# Side-chain swaps in a minibinder against an archaeal homing endonuclease

The target is an archaeal LAGLIDADG homing endonuclease domain-containing protein.

Target sequence: MSDKNHANSLLNQGYFLGDTSGKTKNLEEKSVFAICSKKIEFTVKFESNEKKKIYRKLKNKNKKFGYEEIMCLMHAVKIYYAINGLIDIAPGFSICCDGFNQRKLTRELQRLLGNKWDSKKFNFQSSLKEMFGKHNIADKLAYEVNKNGKKANLILKEKHFRRLNLF

Starting binder sequence: SIVDEVAELMGVDGYDDADDIILVLRMAVVRVERPGEYRKFARKARRLKTQAGKLRLLRAVDRRLSAQ

Folding the sequences together gives this model.
Amino acid sequence: MSDKNHANSLLNQGYFLGDTSGKTKNLEEKSVFAICSKKIEFTVKFESNEKKKIYRKLKNKNKKFGYEEIMCLMHAVKIYYAINGLIDIAPGFSICCDGFNQRKLTRELQRLLGNKWDSKKFNFQSSLKEMFGKHNIADKLAYEVNKNGKKANLILKEKHFRRLNLF
Amino acid sequence: SIVDEVAELMGVDGYDDADDIILVLRMAVVRVERPGEYRKFARKARRLKTQAGKLRLLRAVDRRLSAQ
């Protein structure tokens, strides 16, 4: 089966794509994570001022973590809030790692999801372009929220991290 | 979008309450997959004022989505 036929089949089954606009690793940039199927869209925005505040609190709680590990956790929290309501009922997810180590990102997300974690549902990729195209639906939506004034669904705040007992 | 319409119908203005995120997304799935049942669940969701009530509705939605 060609990659295009397989990708179309997954999307027709309600498979979700996850992609980011703006680099999570850069505290001076906002970042937007979008999760999309053909019919359901959800976006998570993380503003730079909030990223800086939350970075400091996570670092204080996790003094052994380096910068990359704290930023990876922040990316995992974006993904968590986008997918926690979907994971039990979605056939699967293909999610861009946004430059993070796939194993570390998987570990953080697995910890956040707990007993909802199902390794068979997740495909973390460095880029979605090969299978789903350069301008896939999640990439486009994240860009529209980040750069073109589209309103985000969730704006991450300190309370969302406290809800997860991360500080 | 479907999620925006569901949030509006349920009176969710933001997602400060993390349970609203879950409930809105589950209801969006119900709207897509079980549109005939959607209005019933949405009406119940609008009237809920407590977290315990929201969690009970979430479990009922999950049971319907798991049933074939």

All structures and outcomes here are computed, so each verdict reflects a modelled interface rather than an experiment.

## Step 1: D62E

Binder D62, in helix 4, has no stable contact with the target. Lengthening it to glutamate decreases predicted affinity. E62 also stays clear of the target, and although binder D16 loses its salt bridge to target K157, the contacts offer no direct explanation.

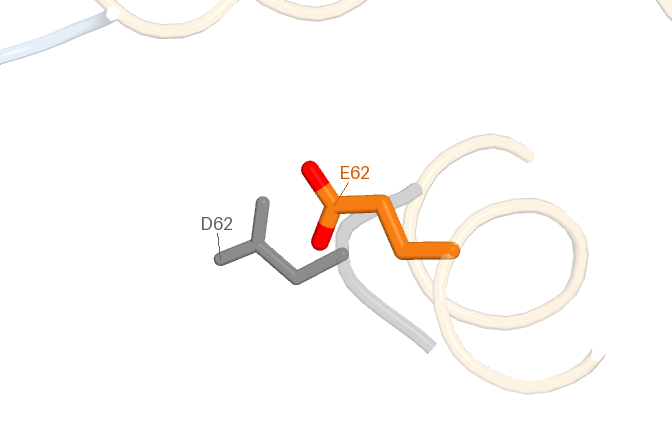
D62E is shown with no target residue near enough to draw, in a scheme where old side chains are gray, new ones orange and target residues blue. In every panel, a dashed line is a polar contact in that particular model; some don't hold up in repeat predictions, and the text doesn't count them.

## Step 2: R26H

Binder R26, in helix 2, hydrogen-bonds to the backbone of target G85 and forms a salt bridge with target D88, despite lying near the positive K116. Histidine brings a large predicted loss. H26 merely rests against G85, probably because a short, mostly neutral ring cannot reproduce arginine's polar bonds.

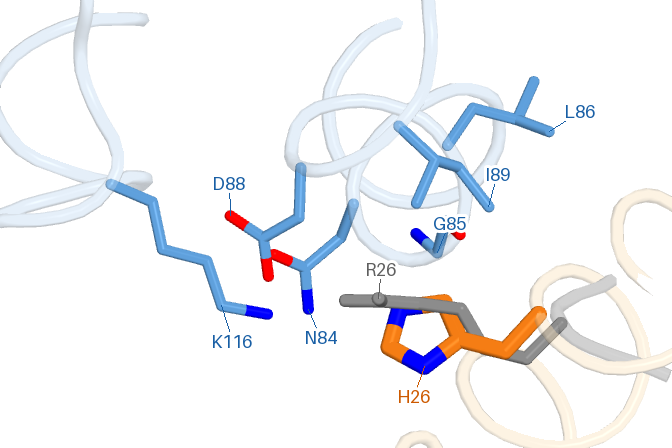
R26H is shown with target G85, D88 and K116.

## Step 3: L25F

Binder L25, in helix 2, lies against target F42, G85 and L86. Phenylalanine is predicted to be highly damaging. The binder can no longer be placed reliably, which may mean that this hydrophobic site is too tight for a rigid ring.

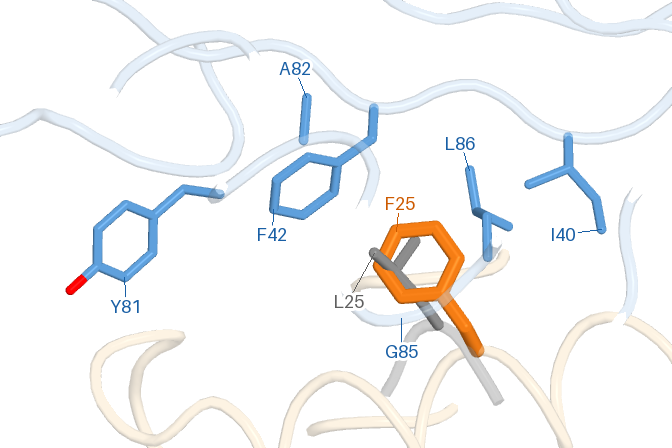
L25F is shown with target F42, G85 and L86.

## Step 4: D4Q + V32I

Binder D4, in helix 1, hydrogen-bonds to target N153, while V32, in helix 2, contacts target K39 and I40. With both swapped, predicted affinity decreases sharply. Q4 only grazes K151 and N153, whereas I32 keeps valine's partners. The missing hydrogen bond is a plausible cause, but neither swap is tested alone.

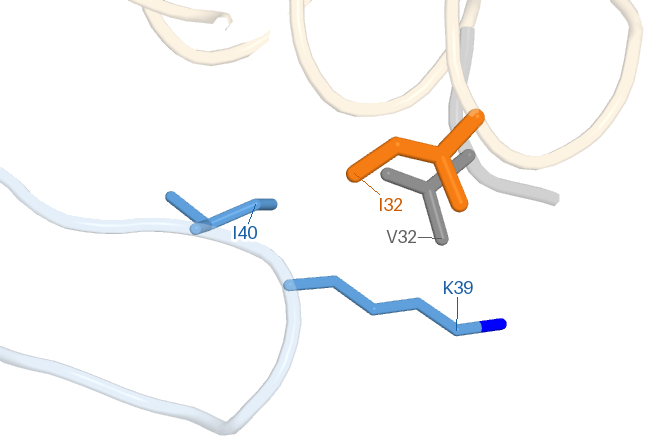
V32I is shown with target K39 and I40.

## Step 5: Y15T + A28T

Binder Y15, in a loop, lies against target F42, N153 and L154 and makes a backbone hydrogen bond to H160. Binder A28, in helix 2, skims target I40. The paired swaps give a predicted loss. T15 retains only a faint contact with N153, and T28 presses against I40. Either lost aromatic contact without compensation or crowding at position 28 could be responsible.

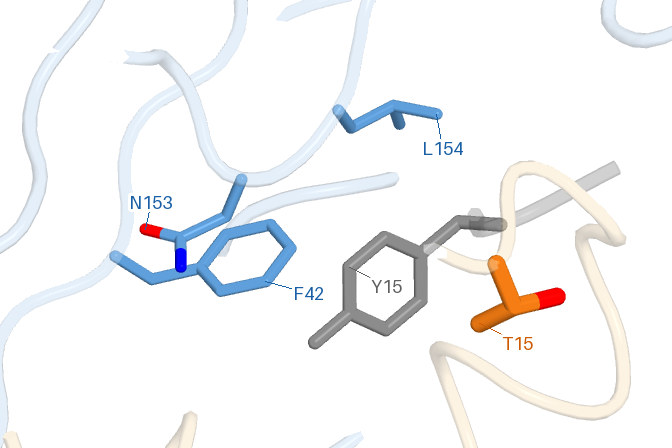
Y15T is shown with target F42, N153 and L154.

## Step 6: R26K

This swap keeps the positive charge of binder R26, the partner of target G85 and D88. Predicted affinity decreases steeply, and no dependable binding geometry emerges. Charge alone seems insufficient, perhaps because lysine lacks the reach and the broad hydrogen-bonding guanidinium group of arginine.

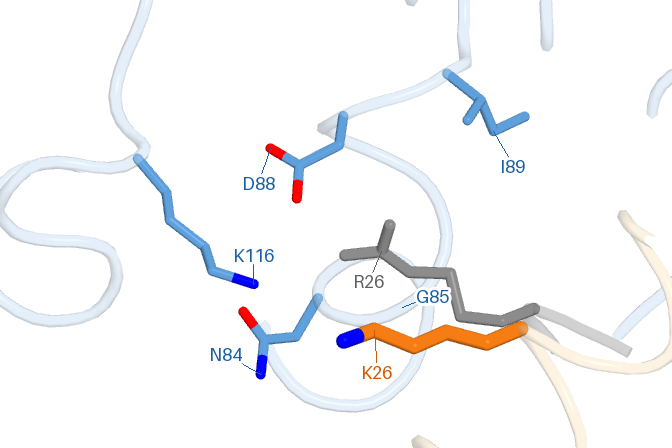
R26K is shown with target G85, D88 and K116.

## Step 7: A18K + A28D

In binder helix 2, A18 contacts target R163 and A28 lightly touches target I40. Charging both positions is predicted to be very damaging, and the binder's placement becomes uncertain. Lysine near an arginine and aspartate beside a hydrophobic residue are both possible mismatches, but their effects cannot be separated.

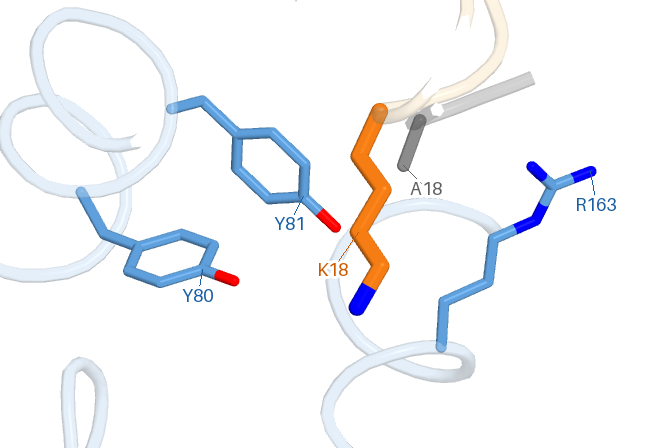
A18K is shown with target Y80, Y81 and R163.

## Step 8: I2K + A42V

Binder I2, in helix 1, brushes target K39, and binder A42, in helix 3, makes no lasting target contact. Predicted affinity increases, and both swaps enter the working design.

K2 only skims target K39 and I40, and V42 stays off the interface. Elsewhere, binder Y15 gives up target F42 and H160 and meets I155. Binder D16 trades its K157 salt bridge for a backbone hydrogen bond to target K159, and binder I21 reaches target N153. The benefit may be indirect, and neither swap can be credited individually.

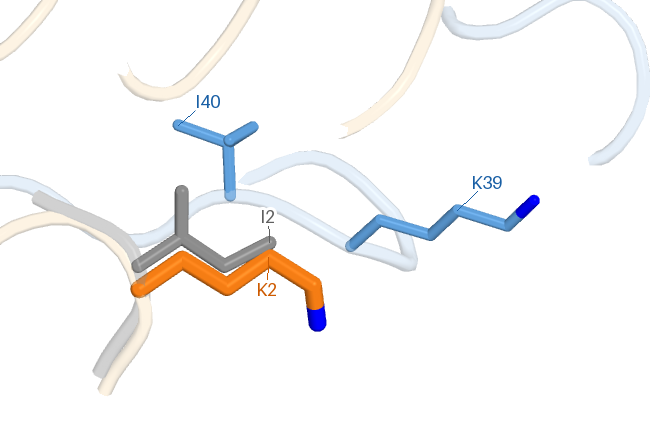
I2K is shown with target K39 and I40.

## Step 9: A18V + R26G

In the working design, binder A18 sits against target Y81 and L154, and R26 still bonds to target G85 and D88. The result is a large predicted loss, with no trustworthy model of the complex. Glycine removes the arginine's bonds and tends to destabilize helices, which could suffice, leaving valine's share unknown.

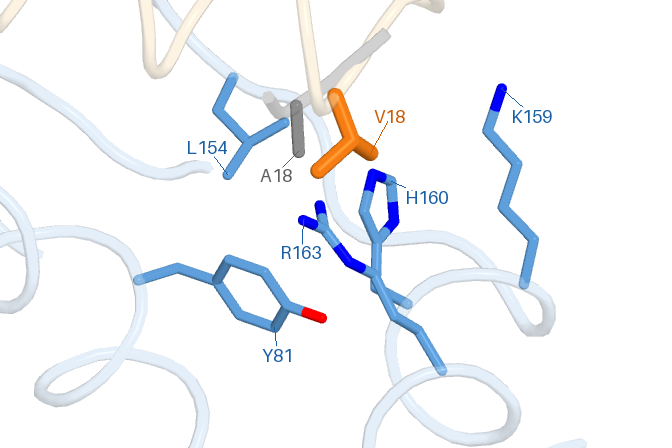
A18V is shown with target Y81, L154 and R163.

## Step 10: Y15D

Binder Y15 now rests on target K151 and I155. Aspartate is predicted to be advantageous and joins the working design.

D15 forms a salt bridge with target K157. Binder G14 gains a backbone-to-backbone hydrogen bond with target I155, and binder D17 pairs with target R163, while the D16 bond to K159 and the I21 contact with N153 disappear. An acidic loop probably suits this basic patch, offering a charge pairing that threonine could not supply in step 5.

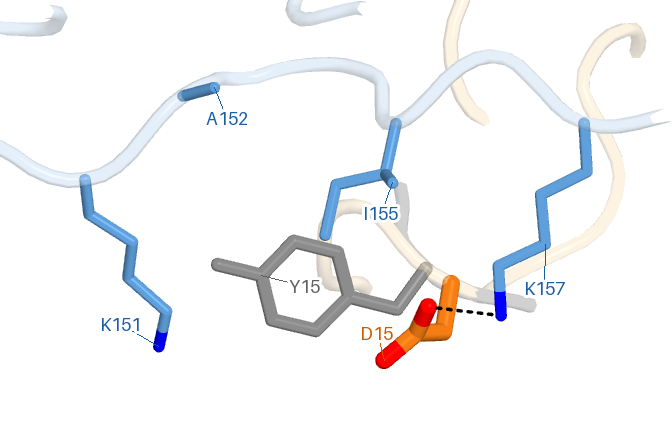
Y15D is shown with target K151, I155 and K157.

## Step 11: I21L + L25I

In binder helix 2, I21 contacts target F42 and L154, and L25 contacts target F42 and L86. Exchanging these isomers markedly decreases predicted affinity. I25 keeps both partners, but L21 loses F42, and the salt bridge from binder D17 to target R163 breaks. Side-chain shape appears to matter beyond hydrophobicity, though either swap could be the cause.

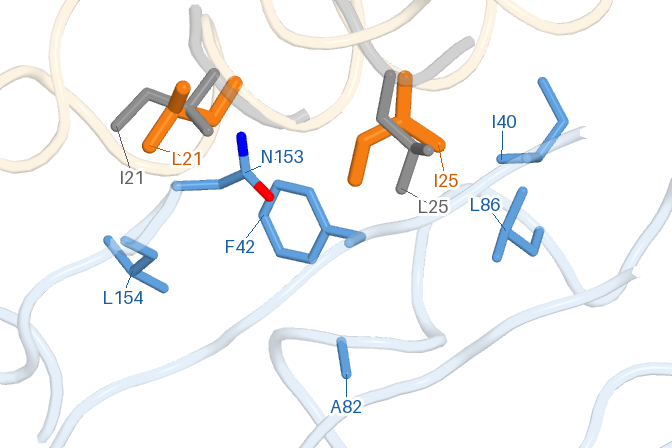
I21L + L25I is shown with target F42, L86 and L154.

## Step 12: D16A

Binder D16, in the loop, now has only a glancing contact with target K159. Alanine is predicted to be tolerated, with essentially no change, and is not carried forward. A16 keeps the same faint contact, suggesting that this charge contributes little in the working design.

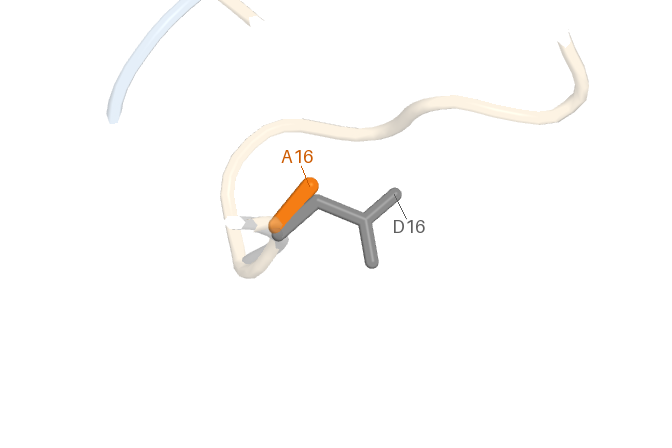
D16A is shown with no target residue within drawing range.

## Step 13: A28I

Binder A28 lies just within reach of target I40. Isoleucine produces a large predicted loss, and the binder finds no well-defined position. Together with the losses accompanying threonine and aspartate, this suggests little room for anything larger than alanine.

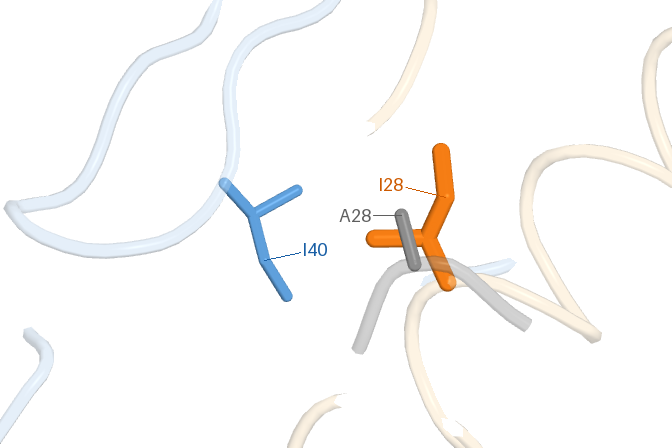
A28I is shown with target I40.

## Step 14: A18R + V32F

Binder A18 rests against target Y81, and V32 against target K39 and I40. Enlarging both is predicted to be strongly damaging. R18 makes no persistent contact, F32 loses I40, and binder R26 loses its hydrogen bond to target G85. Added bulk at either site may displace helix 2.

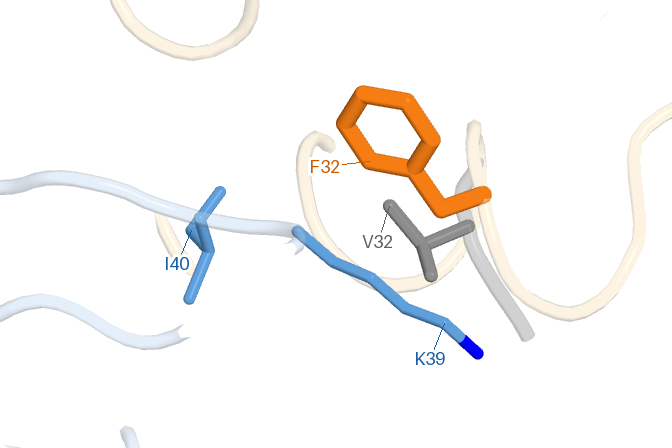
V32F is shown with target K39 and I40.

## Step 15: D17P

Binder D17, in the loop, forms a salt bridge with target R163. Proline leaves predicted affinity about the same, and the working design keeps aspartate. P17 has no regular target partner, but binder D15 gains a backbone hydrogen bond to target K159. The salt bridge may be dispensable, or the new bond may offset its loss.

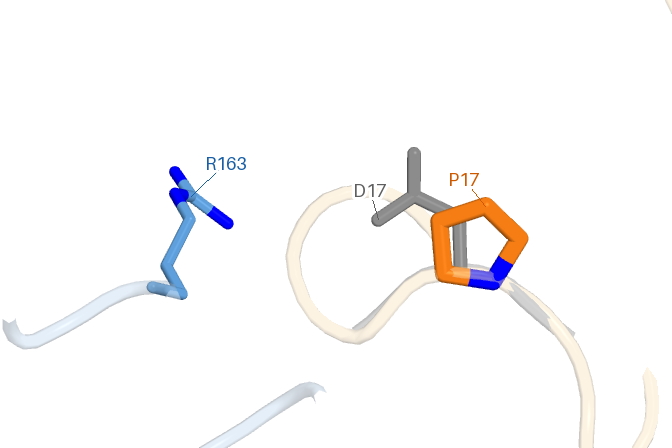
D17P is shown with target R163.

## Step 16: G14R

Binder G14, in the loop, shares a backbone hydrogen bond with target I155. Arginine causes a large predicted loss. R14 keeps that bond, spreads across target K151, A152, N153 and I155, and hydrogen-bonds to the A152 backbone. However, it brings positive charge close to K151, and the salt bridges from binder D15 and D17 both vanish. Repulsion and a shifted loop probably outweigh the added contact.

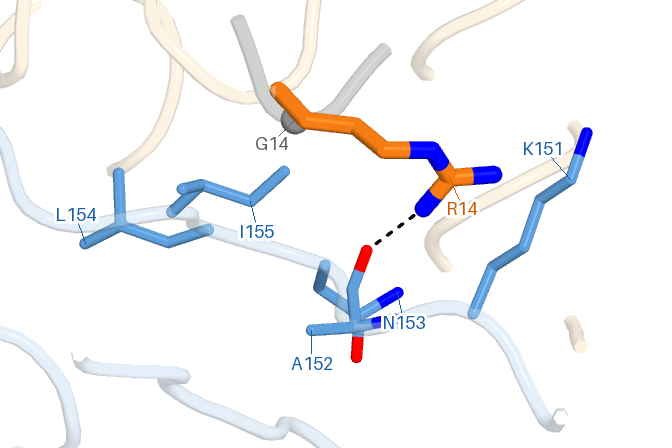
G14R is shown with target K151, A152, N153 and I155.

## Step 17: L25A + R26Y

Binder L25 contacts target F42 and L86, next to the bonds from R26 to target G85 and D88. Predicted affinity decreases greatly, and the modelled arrangement becomes unreliable. Alanine likely leaves a hydrophobic gap, and tyrosine cannot replace the salt bridge, but their separate costs are unknown.

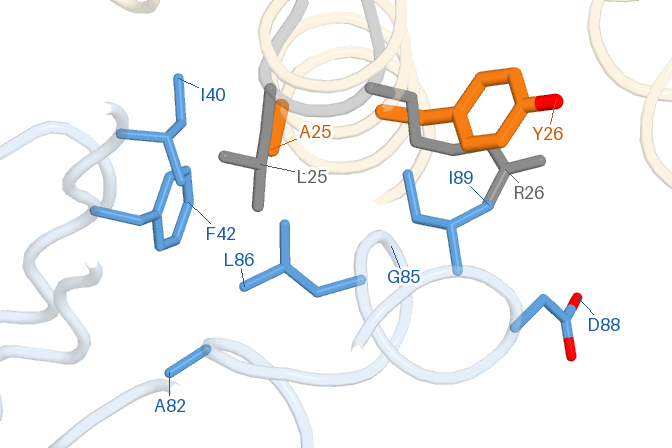
L25A + R26Y is shown with target F42, G85, L86 and D88.

## The final design

The best design carries I2K + A42V + Y15D. Its predicted affinity is far higher than that of the starting binder, and its interface is modelled with confidence.

Final binder sequence: SKVDEVAELMGVDGDDDADDIILVLRMAVVRVERPGEYRKFVRKARRLKTQAGKLRLLRAVDRRLSAQ

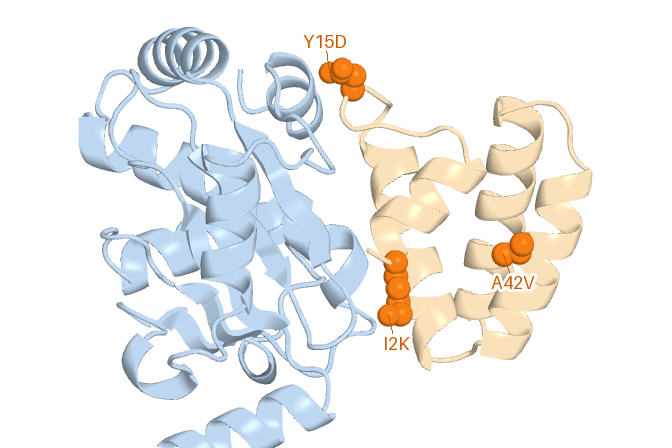
The final complex is shown with the target in pale blue, the binder in pale orange and the side chains that differ from the start as orange spheres.

## What the predictions favor against this target

The predictions favor a closely fitted aliphatic face on binder helix 2. I21 meets target F42 and L154, L25 meets F42 and L86, V29 meets I40 and I89, and V32 meets K39 and I40. Phenylalanine at 25 is predicted to be damaging on its own. The evidence for keeping I21 and V32 comes from paired swaps, and V29 is untested.

Binder position 26 favors arginine, which engages both the target G85 backbone and D88, and even lysine is a poor substitute in the models. Positions 18 and 28 appear best left as alanine, although only 28 is tested alone.

The binder loop favors glycine at 14, whose backbone pairs with target I155, and aspartate at 15, opposite target K157. Positions 16 and 17 are more permissive, accepting alanine and proline respectively. Binder D19 pairs with target R163 and binder D4 hydrogen-bonds to target N153, though neither is tested in isolation. Binder K2 and V42 are favored as a pair, for reasons that remain unclear.

The changes to avoid, by these predictions, are replacing R26, adding bulk to or reshaping the contact face of helix 2, and placing positive charge at binder position 14, beside target K151.